# Editing a minibinder against a bacterial mRNA interferase

The binder covers a patch of strands and flanking loops on a bacterial mRNA interferase. Aromatic side chains sit in this patch, surrounded by exposed backbone and polar residues available for hydrogen bonds. The 72-residue minibinder meets it mainly with helices 2 and 3 and the loop between them.

Target sequence: MNRGDVWEIDLGGRAGLRPAVILTRQAVLPHVTNVTVAEITSKGKGYPTEVAIGQHANLRRESFVQLDNVQTVSKARFAKYVGALDSVTMQAVGRKLVLALELEDCV

Starting binder: QDLDDEELFAKLSPEKQEQVAELAAQQQSAGNIYRQEQEKNGGGIIPPEKADMLQSMTSSYQKQIKEILRQS

Folding the sequences together gives this model.
């Protein structure tokens, strides 16, 4: 697993597997059992904490990373690899995460 | 329902622990190949046939890891 990878994961709902992007720092990913992810949705809400990604990572439809929807989940819930977000997109994701968590004065 | 993967891993023999570590490294390497293909294609989207192959490989590593952990 790599930071910025997109997986379909079981988030415990009735909707089945849902796409999410890995946010956990790269160096610890081989060593942890739990991974922090942001949910990816097919509908934008217009929030400043969204990143519109189109069909990035070879997603089947127009998609949005929701930085207000961050979860830490077990690797056991990761079912299907989808693809990865590129470095430019992950920089945008990072900026929206700073916004979502009010971290502007910490960086 | 959510098994602690750390507990399951610790119960594995040293040989099976090494097998899981190797599979995790191969999974990480397959993800790195996806990124390399992104860079060649100007970012974002890679050719669908390459995406399908890498999706299948990486998902298969994940399935194999889970299968070994359940043997603990």
């Amino acid at each position: 697993m790599n930071r910025g990878d997109v997986w379909e994961i079981d988030l415990g709902g009735r909707a089945g597997l849902r796409p999410a992007v890995i946010l956990t720092r790269q160096a610890v990913l081989p060593h942890v059992t739990n991974v922090t992810v942001a949910e990816i949705t097919s509908k934008g809400k217009g929030y400043p904490t969204e990143v519109a990604i189109g069909q990035h990572a070879n997603l089947r439809r127009e998609s949005f990373v929701q930085l207000d929807n961050v979860q830490t989940v077990s690797k056991a819930r990761f079912a299907k690899y989808v693809g990865a977000l590129d470095s430019v997109t992950m920089q945008a994701v990072g900026r929206k995460l700073v916004l979502a968590l009010e971290l502007e004065d910490c960086v | 329902q959510d098994l602690d993967d750390e507990e399951l891993f610790a119960k594995l023999s040293p040989e099976k622990q090494e097998q899981v570590a190797e599979l995790a490294a191969q999974q990480q390497s397959a993800g790195n190949i996806y990124r390399q293909e992104q860079e060649k294609n100007g970012g974002g989207i890679i050719p669908p046939e390459k995406a399908d192959m890498l999706q299948s490989m990486t998902s298969s590593y994940q399935k194999q890891i889970k299968e070994i952990l359940r043997q603990s």

All structures and binding outcomes here are computed predictions, with no measurements behind them. Each variant is built from and compared with the baseline, the best design so far.

## 1. R35Y/Q62L

With R35Y/Q62L, predicted affinity worsens sharply. In the baseline, binder R35 on helix 2 forms a salt bridge with target D5, while Q62 on helix 3 hydrogen-bonds to the backbone of target K75 and F78. Tyrosine removes the charge and leucine the polar amide. Either loss could matter, but the variant cannot be placed reliably on the target.

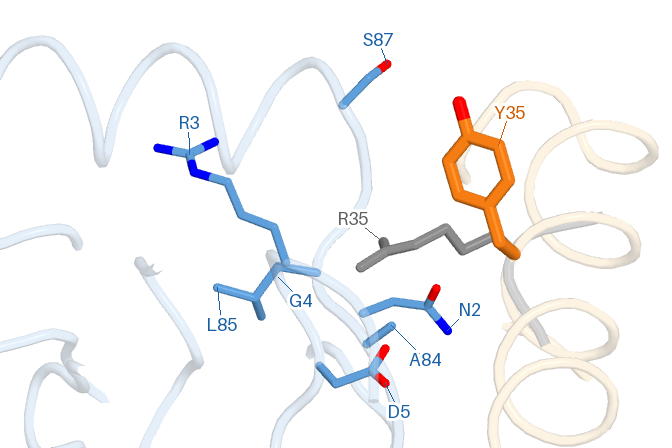
R35Y laid onto the baseline pose, with the old side chain gray, the new one orange, and target residues including R3, D5 and A84 blue. Here and below, any dashes link polar atoms that lie close in one sampled model; the text goes by what most predictions agree on, which may be fewer bonds.

## 2. E6D/R35T

The consequence of E6D/R35T is greatly weakened predicted binding, with no dependable pose. Binder E6 on helix 1 only grazes target T33, so suspicion falls on position 35. Threonine is short and neutral, a poor substitute for an arginine reaching target D5 and the R3 backbone.

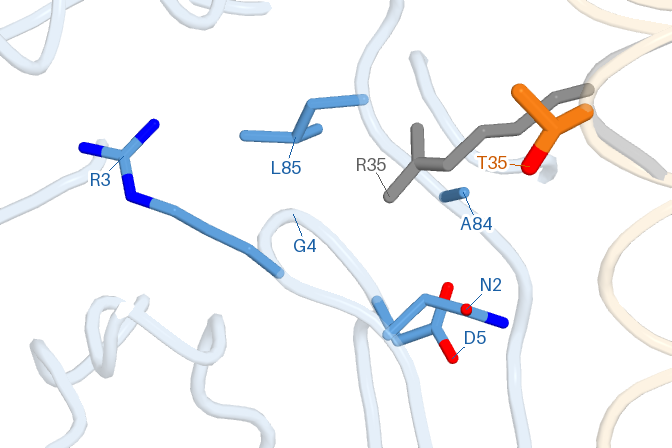
R35T laid onto the baseline pose, near target R3, D5 and A84.

## 3. Y34S/K66E

Modelled engagement of the target by Y34S/K66E wanes steeply. Binder Y34 on helix 2 lies against target A57, Y81, G83 and A84, while K66 on helix 3 hydrogen-bonds to the backbone of target A76 and F78. Serine probably leaves a gap, and glutamate cannot donate those bonds. The new pose is uncertain, and the two effects cannot be separated.

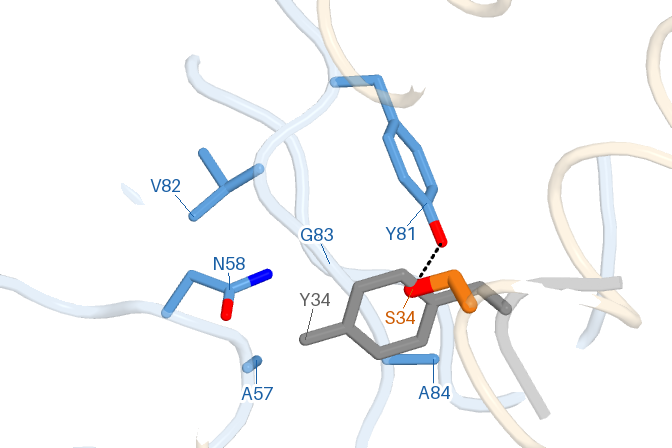
Y34S beside target A57, N58, Y81 and A84.

## 4. Q62F

Once Q62F is introduced, the binder is predicted to bind about as before. Phenylalanine gives up the backbone hydrogen bonds, keeps the packing against target W7 and F78, and also rests on M1 and K75. The added packing may offset the lost bonds and the contacts that slip elsewhere. The baseline stays.

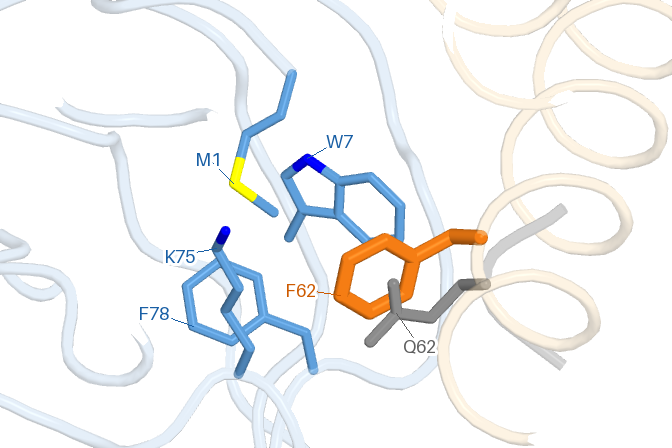
Q62F among target M1, W7, K75 and F78.

## 5. A51I

With A51I, computed affinity worsens. Binder A51 on helix 3 sits against target N58. A branched side chain may crowd that spot, although the model offers no trustworthy placement to confirm it.

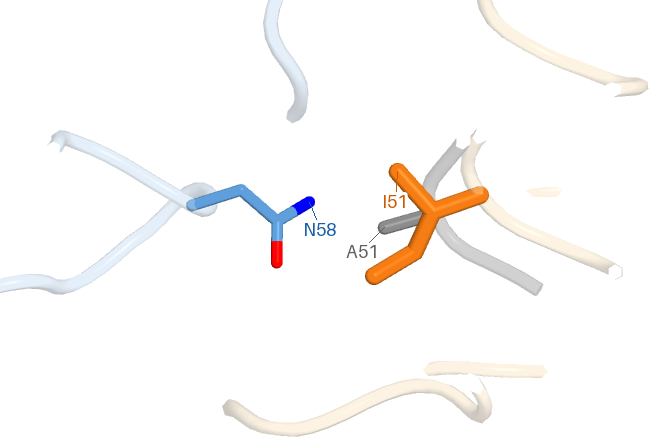
A51I next to target N58.

## 6. T58A

The consequence of T58A is greatly strengthened predicted binding. This helix 3 threonine touches target W7 and Y81, whereas alanine touches only Y81. Elsewhere, binder D5 gains a hydrogen bond to target S74, and binder Q28 gains one to the target M1 backbone. Plausibly, the hydroxyl is costly to bury against aromatic rings. T58A enters the baseline.

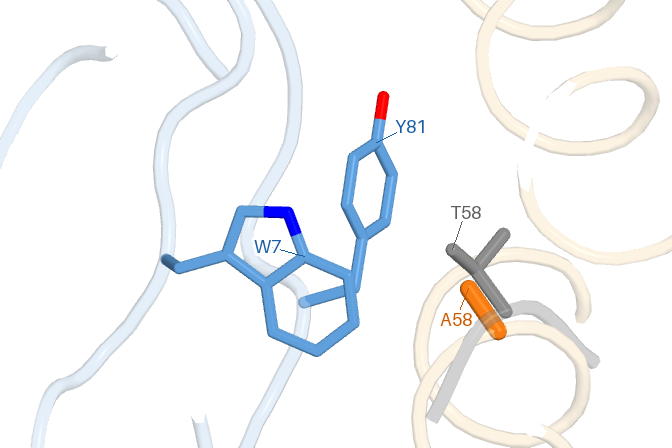
T58A beside target W7 and Y81.

## 7. D5F/E6D/S59T

Predicted engagement by D5F/E6D/S59T persists essentially unchanged. On helix 1, binder F5 stays against target T33 but loses hydrogen bonds to S74 and A76, while binder D6 gains one to T33. On helix 3, T59 keeps the bond to the target Y81 backbone and adds packing against K80. Gains and losses seem to cancel, and the edits are not kept.

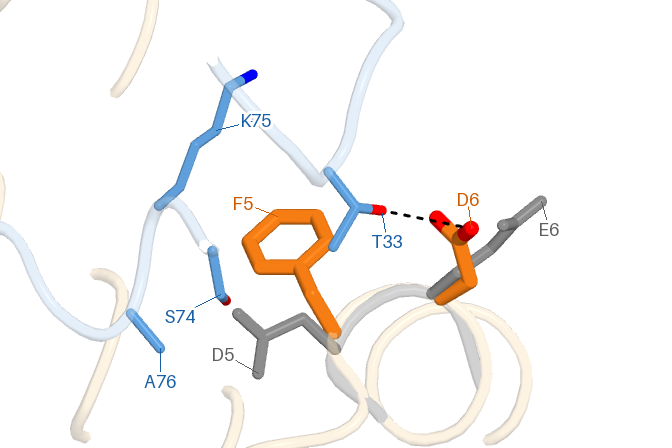
D5F/E6D near target T33, S74, K75 and A76.

## 8. Q27D/Q55M

Once Q27D/Q55M is made, the binder is expected to bind far more loosely, and its position becomes unclear. In the baseline, binder Q27 on helix 2 touches target W7, and binder Q55 on helix 3 hydrogen-bonds to the target V82 backbone. Aspartate may be unwelcome beside the ring, and the methionine side chain cannot donate a hydrogen bond.

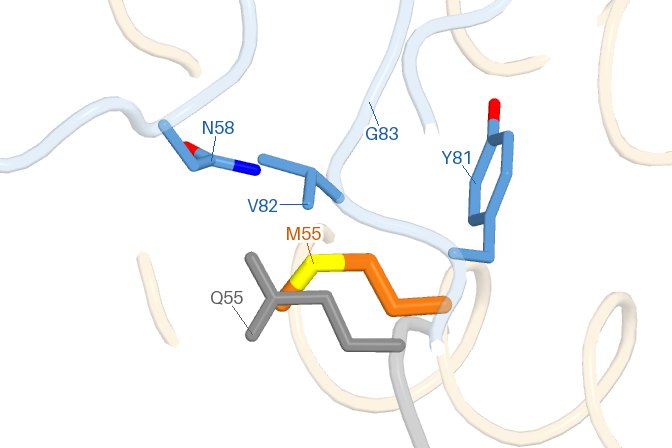
Q55M near target N58, Y81 and V82.

## 9. K66Q

With K66Q, predicted affinity is roughly maintained. Glutamine still rests against target A76 but loses the lysine's backbone hydrogen bonds, which suggests they are dispensable. That also points toward Y34S in variant 3, though a negative charge at 66 could carry its own cost. The baseline keeps lysine.

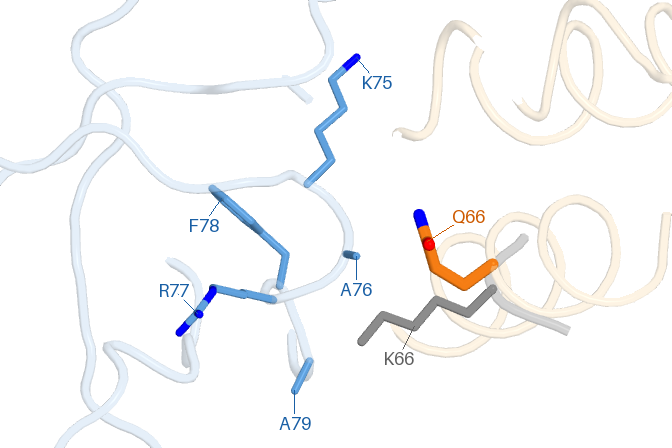
K66Q beside target A76, R77 and F78.

## 10. G31Y/R35Q/I45H

The modelled consequence of G31Y/R35Q/I45H is much weaker binding, without a settled pose. Binder G31 on helix 2 skims target N2, D5 and Y81, where a tyrosine may not fit. Glutamine removes the charge that R35 offers target D5, and histidine replaces a loop isoleucine resting on target Q55. Any of these could contribute.

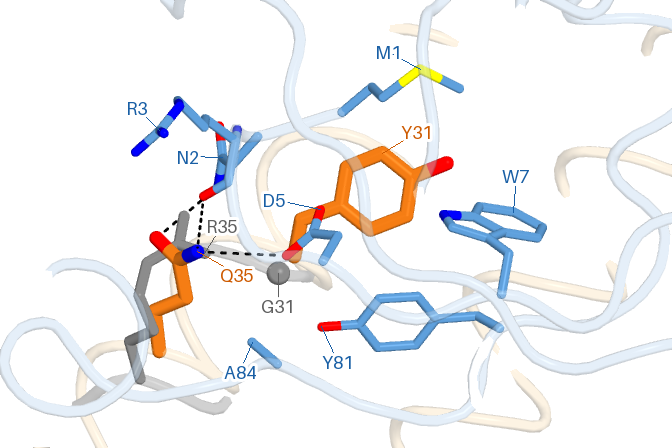
G31Y/R35Q near target N2, D5, W7 and Y81.

## 11. Q28K

Computed engagement by Q28K holds about steady. This helix 2 residue still bonds to target N2 through its own backbone, while its other hydrogen bonds, to M1 and N2, give way to packing against N2. The amide appears unimportant, and the baseline is unchanged.

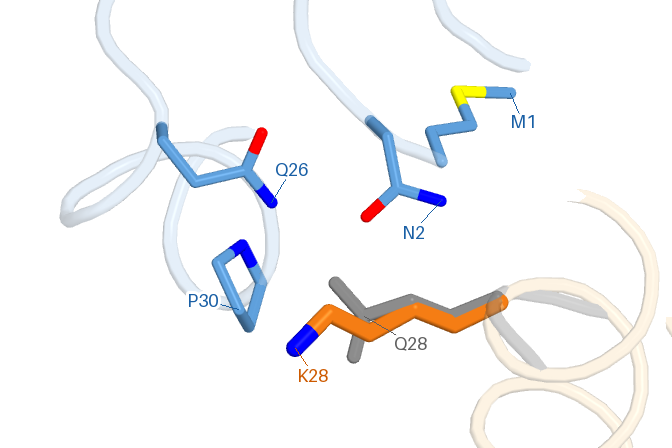
Q28K beside target M1 and N2.

## 12. K11R/Q55R

Once K11R/Q55R is introduced, the binder is predicted to bind more tightly. Binder R55 keeps the glutamine's contacts with target Y81 and V82 and adds hydrogen bonds to the backbone of A57 and N58. Arginine's length and multiple donors suit such a spread of carbonyls. Position 11 on helix 1 has no lasting target contact either way, so Q55R is the likelier cause, though it is not tested alone. Both edits join the baseline.

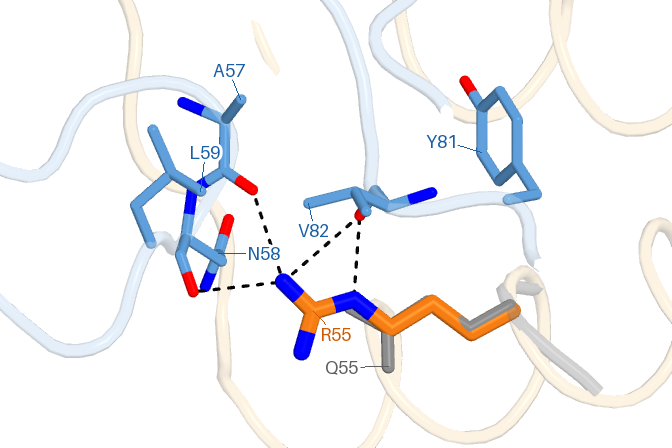
Q55R among target A57, N58, Y81 and V82.

## 13. Q62F

With Q62F on this baseline, predicted affinity worsens. The ring again sacrifices the hydrogen bonds to target K75 and F78, but now packs only against W7 and F78. Helix 1 also loses contacts with target T33, S74 and A76. The narrower packing may no longer repay the lost bonds, and the edit is dropped.

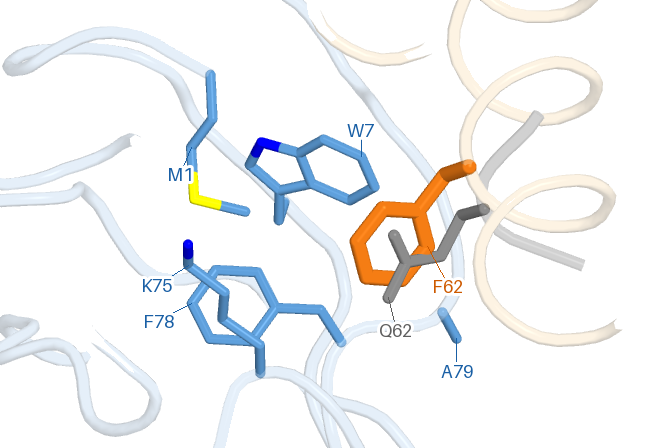
Q62F near target M1, W7, K75 and F78.

## 14. Q38R

The consequence of Q38R is severely weakened predicted binding. On helix 2, arginine retains the hydrogen bond to the target A84 backbone and adds contact with D86. Elsewhere, some contacts with target N2, T33 and S74 disappear while binder Q28 regains others. These shifts do not explain so large a drop.

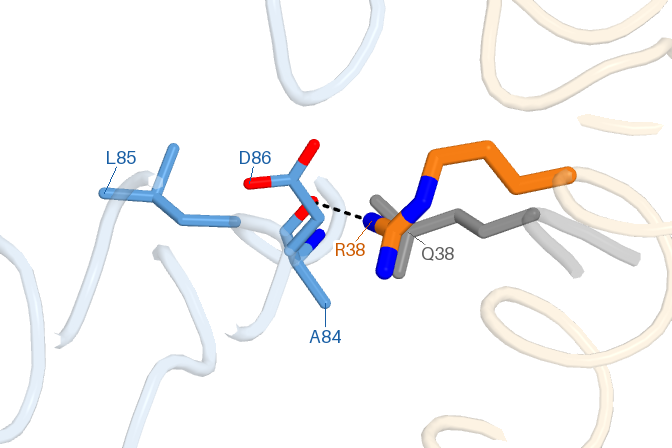
Q38R beside target A84, L85 and D86.

## 15. I46L/L54V

Modelled engagement by I46L/L54V remains much the same. Binder loop residue 46 bonds to target N58 through its main chain, which leucine does too. On helix 3, V54 settles against target Y81, which L54 only brushes. Neither conservative edit is carried forward.

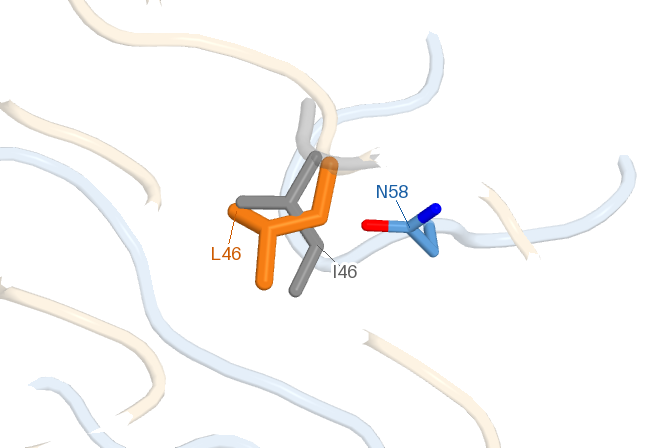
I46L next to target N58.

## 16. Q38R/I45Y/Q62F

Once Q38R/I45Y/Q62F is made, the binder is expected to bind much more loosely. The edits affect the bond to target A84, the loop's packing against target Q55 and H56, and the contacts around target F78. No reliable pose emerges. Q38R and Q62F are each unfavorable alone on this baseline, so little can be concluded about I45Y.

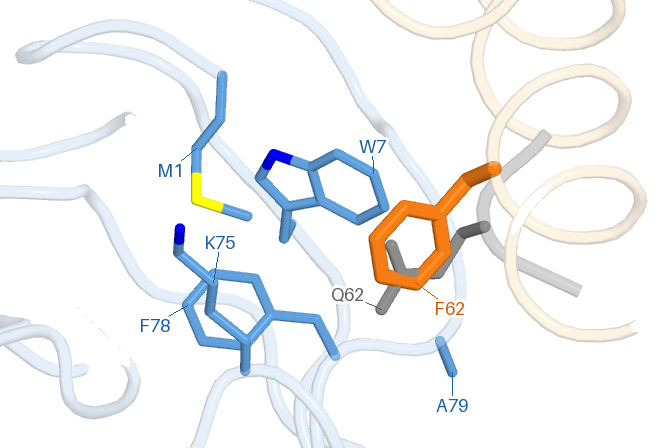
Q62F with target W7, K75, F78 and A79.

## 17. E6D/A58I/Q62F

With E6D/A58I/Q62F, predicted affinity improves. Binder I58 spans target W7 and Y81, where alanine reaches only Y81, and F62 trades the glutamine's hydrogen bonds for packing across target M1, W7, K75 and F78. Binder residue 6 moves from target T33 to hydrogen-bond with H31, while binder L3 and D5 gain contacts along the same target loop.

I58 and F62 lie one helical turn apart and may form a joint hydrophobic surface over W7. This fits the idea that the drawback of T58 is polarity rather than size, but no single edit can take the credit. All three are kept.

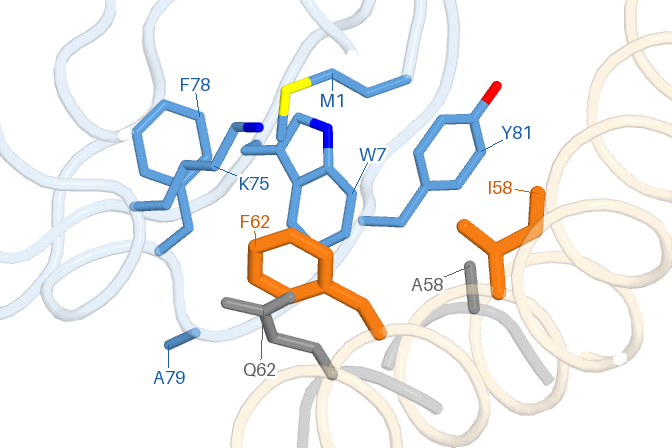
A58I/Q62F among target M1, W7, F78 and Y81.

## The best design and what the target wants

Variant 17 is the best overall, with a confidently modelled interface and far better predicted binding than the start. Its net edits are E6D/K11R/Q55R/T58I/Q62F.

Final binder: QDLDDDELFARLSPEKQEQVAELAAQQQSAGNIYRQEQEKNGGGIIPPEKADMLRSMISSYFKQIKEILRQS

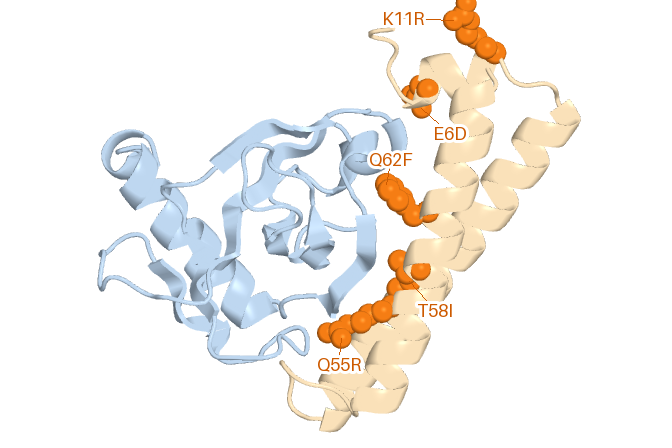
The final complex, with the target pale blue, the binder pale orange, and side chains that differ from the start as orange spheres.

On binder helix 3, the predictions favor a nonpolar residue at 58 facing target W7 and Y81, and a long donor such as arginine at 55 for the backbone of target A57, N58 and V82. Position 62 depends on context: phenylalanine is part of a gain alongside D6 and I58, but alone it is neutral or harmful.

On helix 2, they favor keeping the aromatic Y34, the positive R35 opposite target D5, and glutamine at 38, although the evidence for 34 and 35 comes only from combined edits. Binder positions 28, 46, 54 and 66 tolerate some substitution. The predictions argue against arginine at 38, bulk at 51, threonine at 58, and giving up the salt bridge at 35.